# Reading a nanobody interface on dihydrofolate reductase

An aspartate set among nonpolar side chains marks this site on dihydrofolate reductase, the target of the nanobody below. All structures and outcomes here are computed, and none has been checked by experiment.

Target: MHSRGSIGMIEYSIIVAAADNLAIGKENSMPWHVPEDLKLFKRRTIGNIIIMGRKTFDSIGRALPDRRTIVITSTPEKFNAVHSADNLLAVDSLAAALEVAAKTAGKQIYVAGGASIYAQAIEGASKLYLSRIPGDFEGDTYFPDFRDGSWNLESSEQHSGFILEVYLKKQ

Starting nanobody: QVQLQESGGGLVQAGGSLRLSCVASGRTTGVLTYVWFRQAPGKERKFVAAIGGGGTNYAESVKGRFTISRDNAKNTVHLQMNSLKPEDTAVYYCHSNHRLLSEEYWGKGTQVTVSS

Numbering is sequential along each chain, with no antibody scheme. Each round edits the nanobody's running best, initially the starting design, and is compared with it. CDR1, CDR2 and CDR3 are its binding loops.

## Round 1: T56R + N57S

Problem: What does T56R + N57S in CDR2 do?

Solution: Predicted binding is essentially unchanged, and neither edit is kept. Position 56 only grazes target P31 either way. Serine 57 trades packing on target P31 and F137 for a hydrogen bond to the P31 backbone, possibly an even exchange.

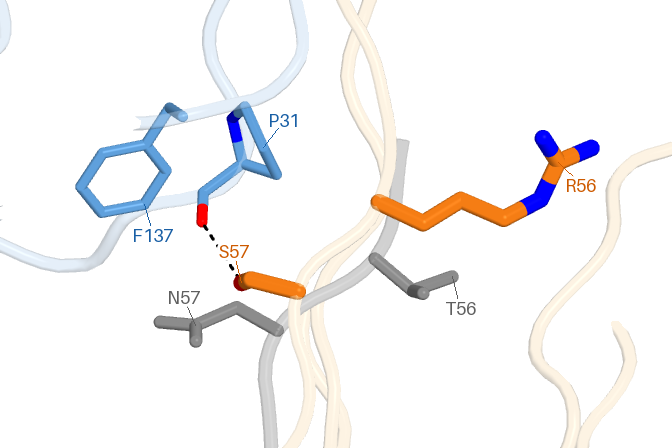
T56R + N57S beside target P31 and F137, with old side chains gray, new ones orange and target residues blue. Here and below, any dashes link polar atoms that lie close in one sampled model; the text counts only contacts that most of the models share.

## Round 2: R27Y + L101P

Problem: How does R27Y + L101P, spanning CDR1 and CDR3, fare?

Solution: The calculation strongly disfavors it. Binder R27 lies against target R62 despite their like charges, and binder L101 skims target R62 and L64. The variant cannot be placed reliably, so contacts offer no explanation, though proline may distort CDR3.

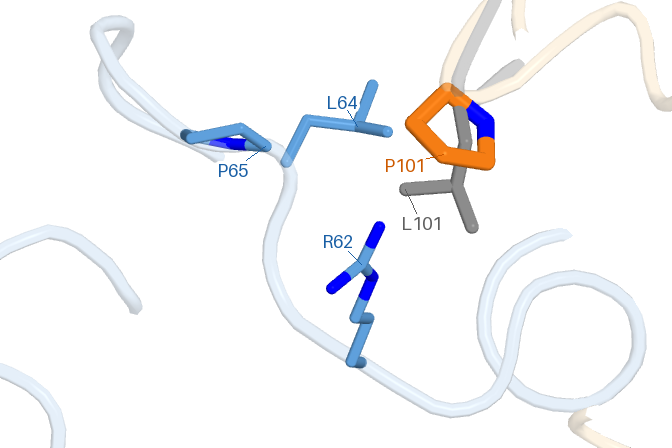
L101P near target R62, L64 and P65.

## Round 3: V31S + G53L

Problem: What follows from V31S + G53L, in CDR1 and CDR2?

Solution: Predicted affinity increases, making this the running best. Where valine had no stable contact, serine 31 hydrogen-bonds to target S29 and the S59 backbone. Leucine 53 retains glycine's backbone bond to target S29, adds another, and lies against K26 and S29. Either edit could drive the gain.

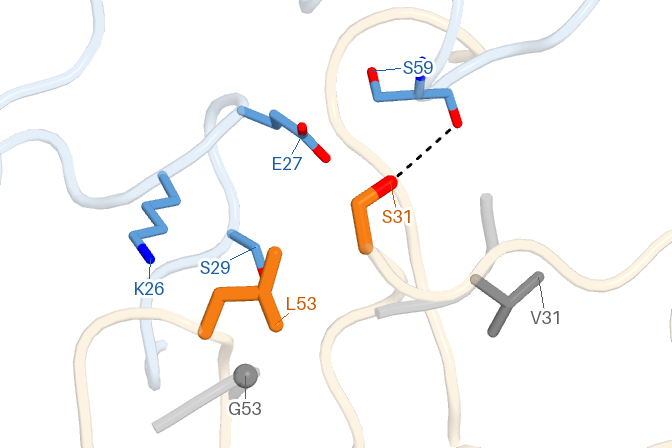
V31S + G53L with target K26, E27, S29 and S59.

## Round 4: G55H + R99G

Problem: What happens with G55H + R99G, in CDR2 and CDR3?

Solution: Predicted affinity falls sharply. Binder G55 only brushes target P31 and E138, whereas R99 forms a salt bridge with target D37 amid V16, A17 and L38. No dependable pose emerges, but removing that charge pair is a plausible cause.

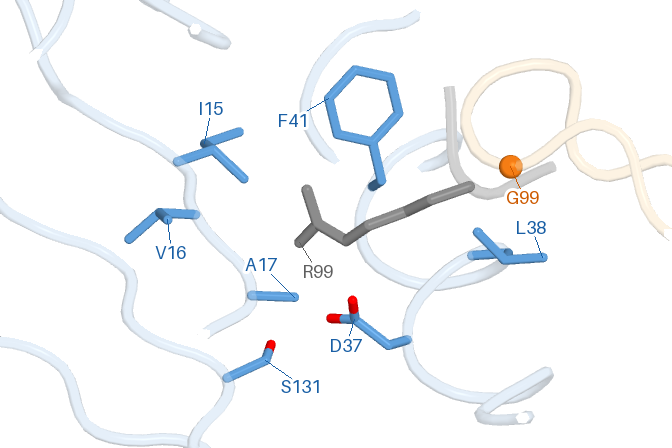
R99G among target V16, A17, D37 and L38.

## Round 5: S102K + E104T

Problem: How does CDR3 respond to S102K + E104T?

Solution: The pair is predicted to be highly deleterious. Binder S102 hydrogen-bonds to the target's L38 backbone beside K42, and binder E104 bonds to target H33. The variant's pose is uncertain; lysine might repel target K42, and threonine may not reach H33.

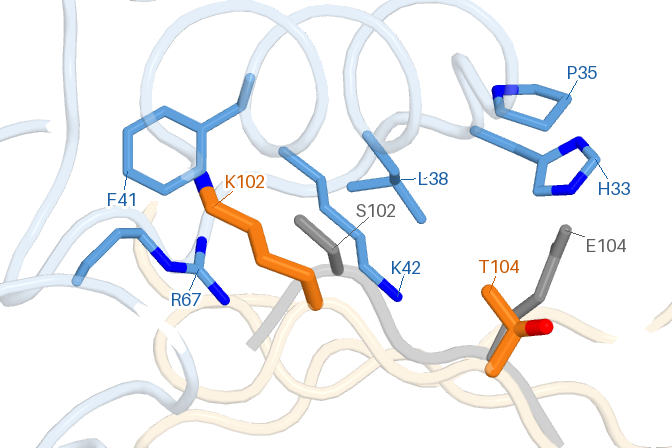
S102K + E104T overlaid on the earlier design's pose, near target H33, L38 and K42.

## Round 6: L53G + H98N

Problem: What is the effect of L53G + H98N, in CDR2 and CDR3?

Solution: Predicted binding is reduced. Glycine 53 preserves the backbone bonds to target S29 but gives up packing on K26 and S29. Asparagine 98 loses histidine's hydrogen bond to target S59. Either loss may matter.

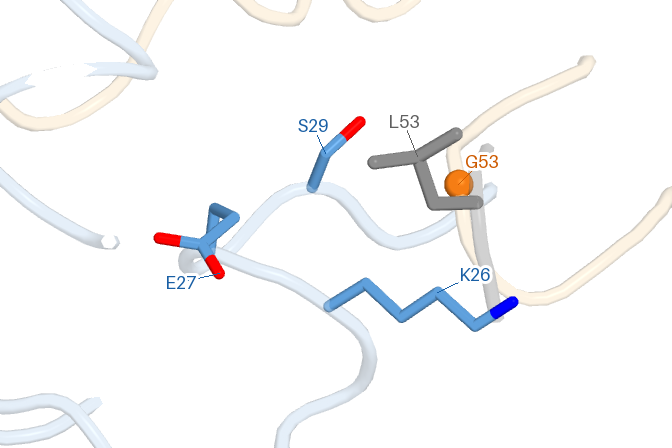
L53G beside target K26, E27 and S29.

## Round 7: L32E + G55L

Problem: Where does L32E + G55L, in CDR1 and CDR2, lead?

Solution: Predicted binding is improved, and both edits join the running best. Position 32 goes from grazing target S29 to a backbone hydrogen bond, which needs no charge. Leucine 55 covers target M30, P31, E138 and G139, a patch glycine scarcely reached. Burying that surface may help, though neither edit is tested alone.

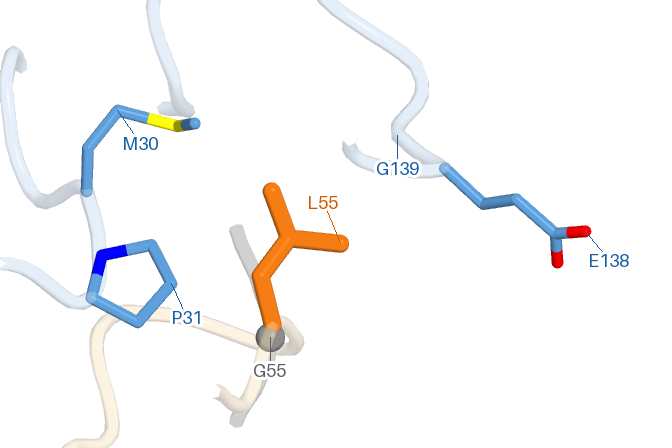
G55L against target M30, P31, E138 and G139.

## Round 8: R99L + E104T

Problem: What does R99L + E104T do in CDR3?

Solution: Predicted affinity is much lower. Leucine 99 touches target D37 and L38 but cannot form arginine's salt bridge, and threonine 104 loses the bond to target H33. Nonpolar bulk seems a poor partner for D37, although E104T also appears in round 5 and may share the blame.

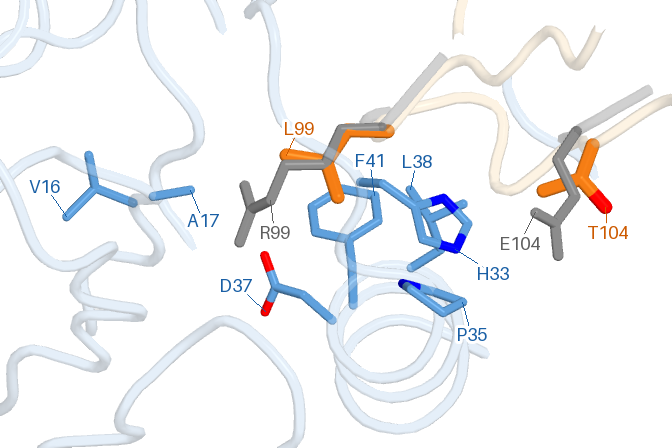
R99L + E104T with target H33, D37 and L38.

## Round 9: G52S + L101M

Problem: How does G52S + L101M, in CDR2 and CDR3, compare?

Solution: The calculation disfavors it. Serine 52 adds a hydrogen bond to target S29 and packing on S29, M30 and P31, but binder E32 and L53 lose their backbone bonds to S29. Methionine 101 keeps leucine's contact with target I60 and loses R62.

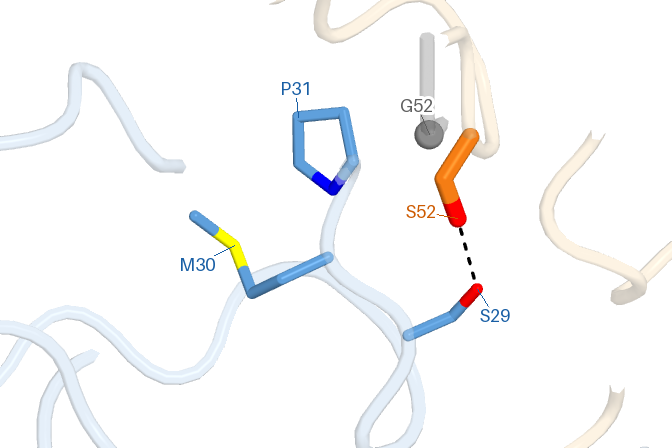
G52S beside target S29, M30 and P31.

## Round 10: G52S + H95T

Problem: What about G52S + H95T, in the same loops?

Solution: This pair is predicted to be neutral and is not kept. Serine 52 bonds to target S29 and M30, again at the expense of neighboring bonds, while threonine 95 loses histidine's contact with target H33. The comparison suggests that L101M contributes to the decline in round 9.

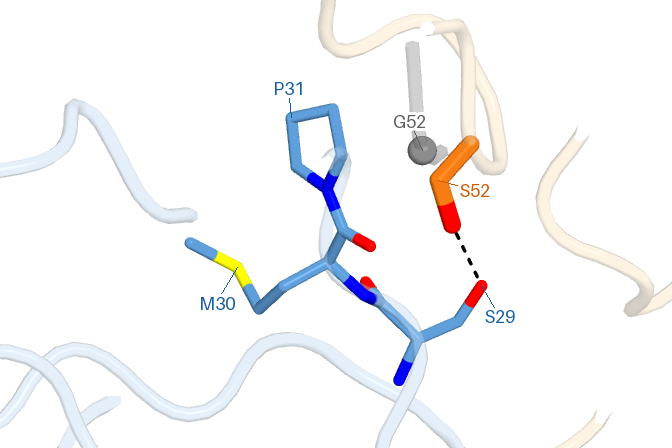
G52S with target S29, M30 and P31.

## Round 11: T33L + L55F

Problem: What comes of T33L + L55F, in CDR1 and CDR2?

Solution: Predicted affinity decreases steeply. Leucine 33 touches target P31 and W32 but lacks the hydroxyl that bonded to the M30 backbone. Phenylalanine 55 loses target E138 and G139, and binder S31 and E32 shed hydrogen bonds. The larger side chains may crowd this loop of the target.

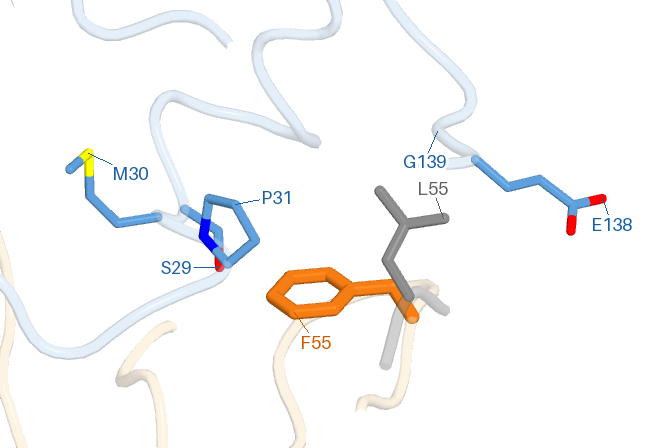
L55F near target M30, P31, E138 and G139.

## Round 12: L53G + L100Y

Problem: How does L53G + L100Y, in CDR2 and CDR3, turn out?

Solution: Predicted binding stays about level, so the running best stands. Tyrosine 100 retains leucine's contacts with target N28, F41 and I60, reaches T56, and hydrogen-bonds to N28 and the A112 backbone. These gains may offset the packing that glycine 53 loses on target K26, E27 and S29.

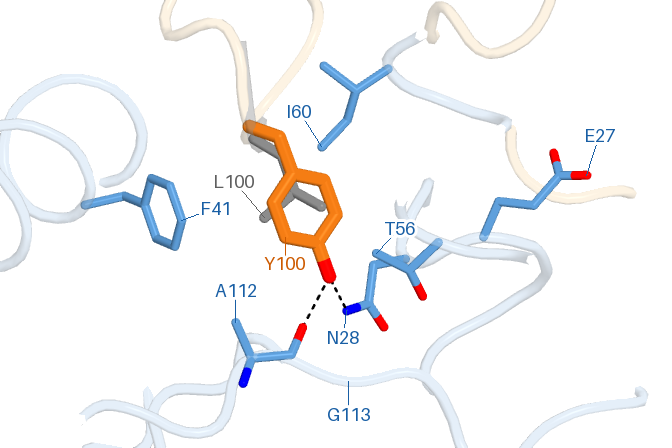
L100Y among target N28, F41, T56, I60 and A112.

## Round 13: H95Q + L101I

Problem: What does H95Q + L101I change in CDR3?

Solution: Predicted binding is greatly reduced. Glutamine 95 hardly reaches target H33, and isoleucine 101 holds target I60 but loses R62. Since round 10 tolerates losing that H33 contact, suspicion leans toward isoleucine, though these small changes do not explain so large a drop.

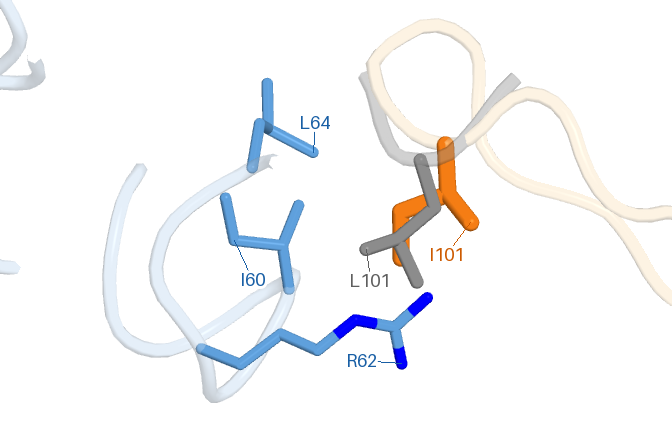
L101I near target I60, R62 and L64.

## Round 14: R27Y + N57F

Problem: What results from R27Y + N57F, in CDR1 and CDR2?

Solution: The pair is strongly disfavored by the calculation. Tyrosine 27 removes the like-charge pairing with target R62 but finds no lasting contact. Phenylalanine 57 still meets target P31 and F137, yet cannot make asparagine's bond to the P31 backbone. R27Y recurs from round 2 but is never isolated.

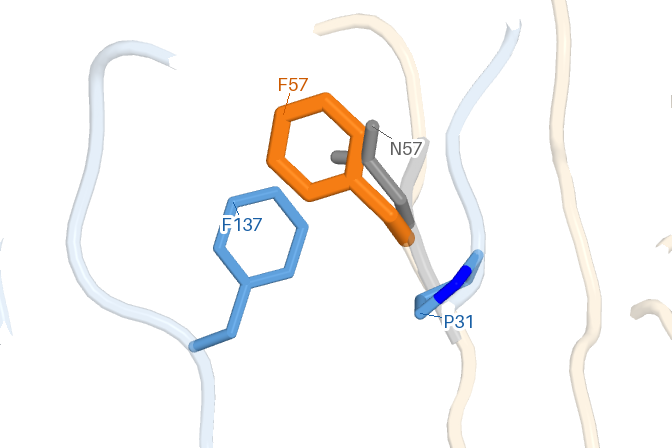
N57F beside target P31 and F137.

## Round 15: L53D + L101I

Problem: How does L53D + L101I, in CDR2 and CDR3, perform?

Solution: Predicted affinity is lower. Aspartate 53 keeps the backbone bonds to target S29, loses leucine's packing, and brings negative charge near target E27, which may be unfavorable. Isoleucine 101 again loses target R62.

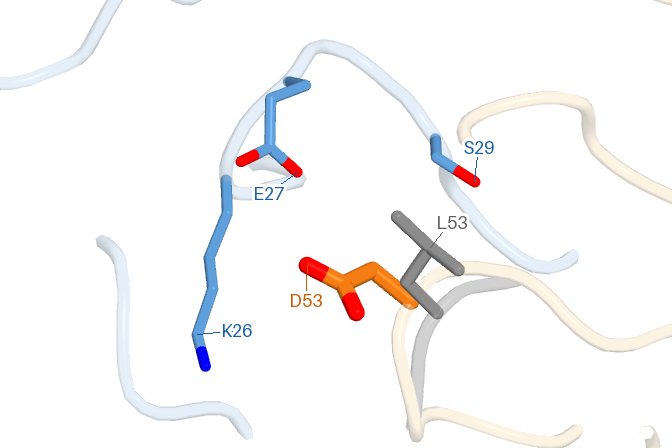
L53D beside target K26, E27 and S29.

## Round 16: L55P + S102T

Problem: What effect has L55P + S102T, in CDR2 and CDR3?

Solution: It is predicted to be deleterious. Proline 55 touches target M30 and P31 but no longer E138 or G139. Threonine 102 rests on target F41 and K42 without serine's bond to the L38 backbone, perhaps because its extra methyl shifts the hydroxyl.

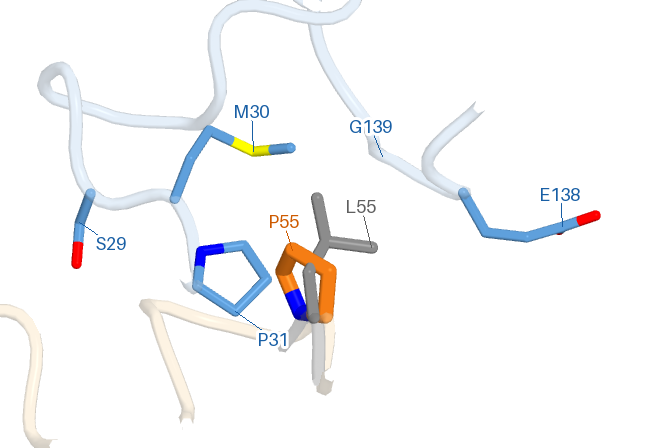
L55P near target M30, P31, E138 and G139.

## What this target wants

The overall best comes from round 7 and carries V31S + L32E + G53L + G55L. Its predicted binding is much improved over the start, with moderate confidence in the modelled interface.

Final nanobody: QVQLQESGGGLVQAGGSLRLSCVASGRTTGSETYVWFRQAPGKERKFVAAIGLGLTNYAESVKGRFTISRDNAKNTVHLQMNSLKPEDTAVYYCHSNHRLLSEEYWGKGTQVTVSS

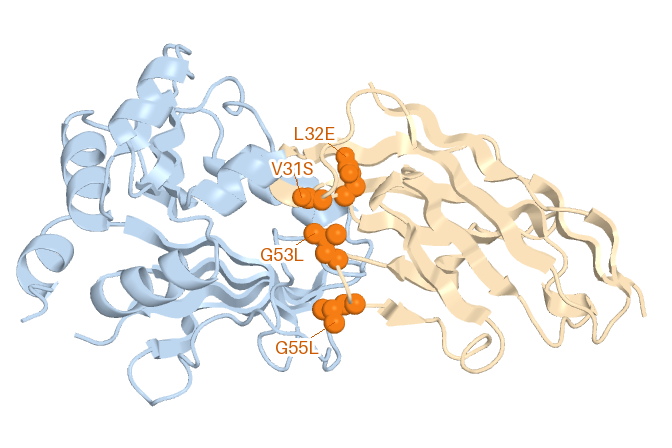
The final complex, with the target pale blue, the nanobody pale orange and side chains that differ from the start as orange spheres.

Because edits come in pairs, preferences at single positions are inferences. In CDR3, the predictions favor arginine at 99 against target D37, leucine at 101 spanning target I60 and R62, a small hydroxyl at 102 for the target's L38 backbone, and glutamate at 104 for target H33. Position 100 appears to accept leucine or tyrosine.

Along the target's K26 to P31 loop, they favor hydrogen-bonding side chains at binder 31, 33 and 57, backbone bonds from 32 and 53, and leucine at 55 reaching target E138 and G139. Leucine at 53 adds packing but seems replaceable.

The predictions argue against removing the charge at binder 99 or 104, tyrosine at 27, bulky nonpolar groups at 33 or 57, and replacing leucine at 55 or 101, even with similar side chains.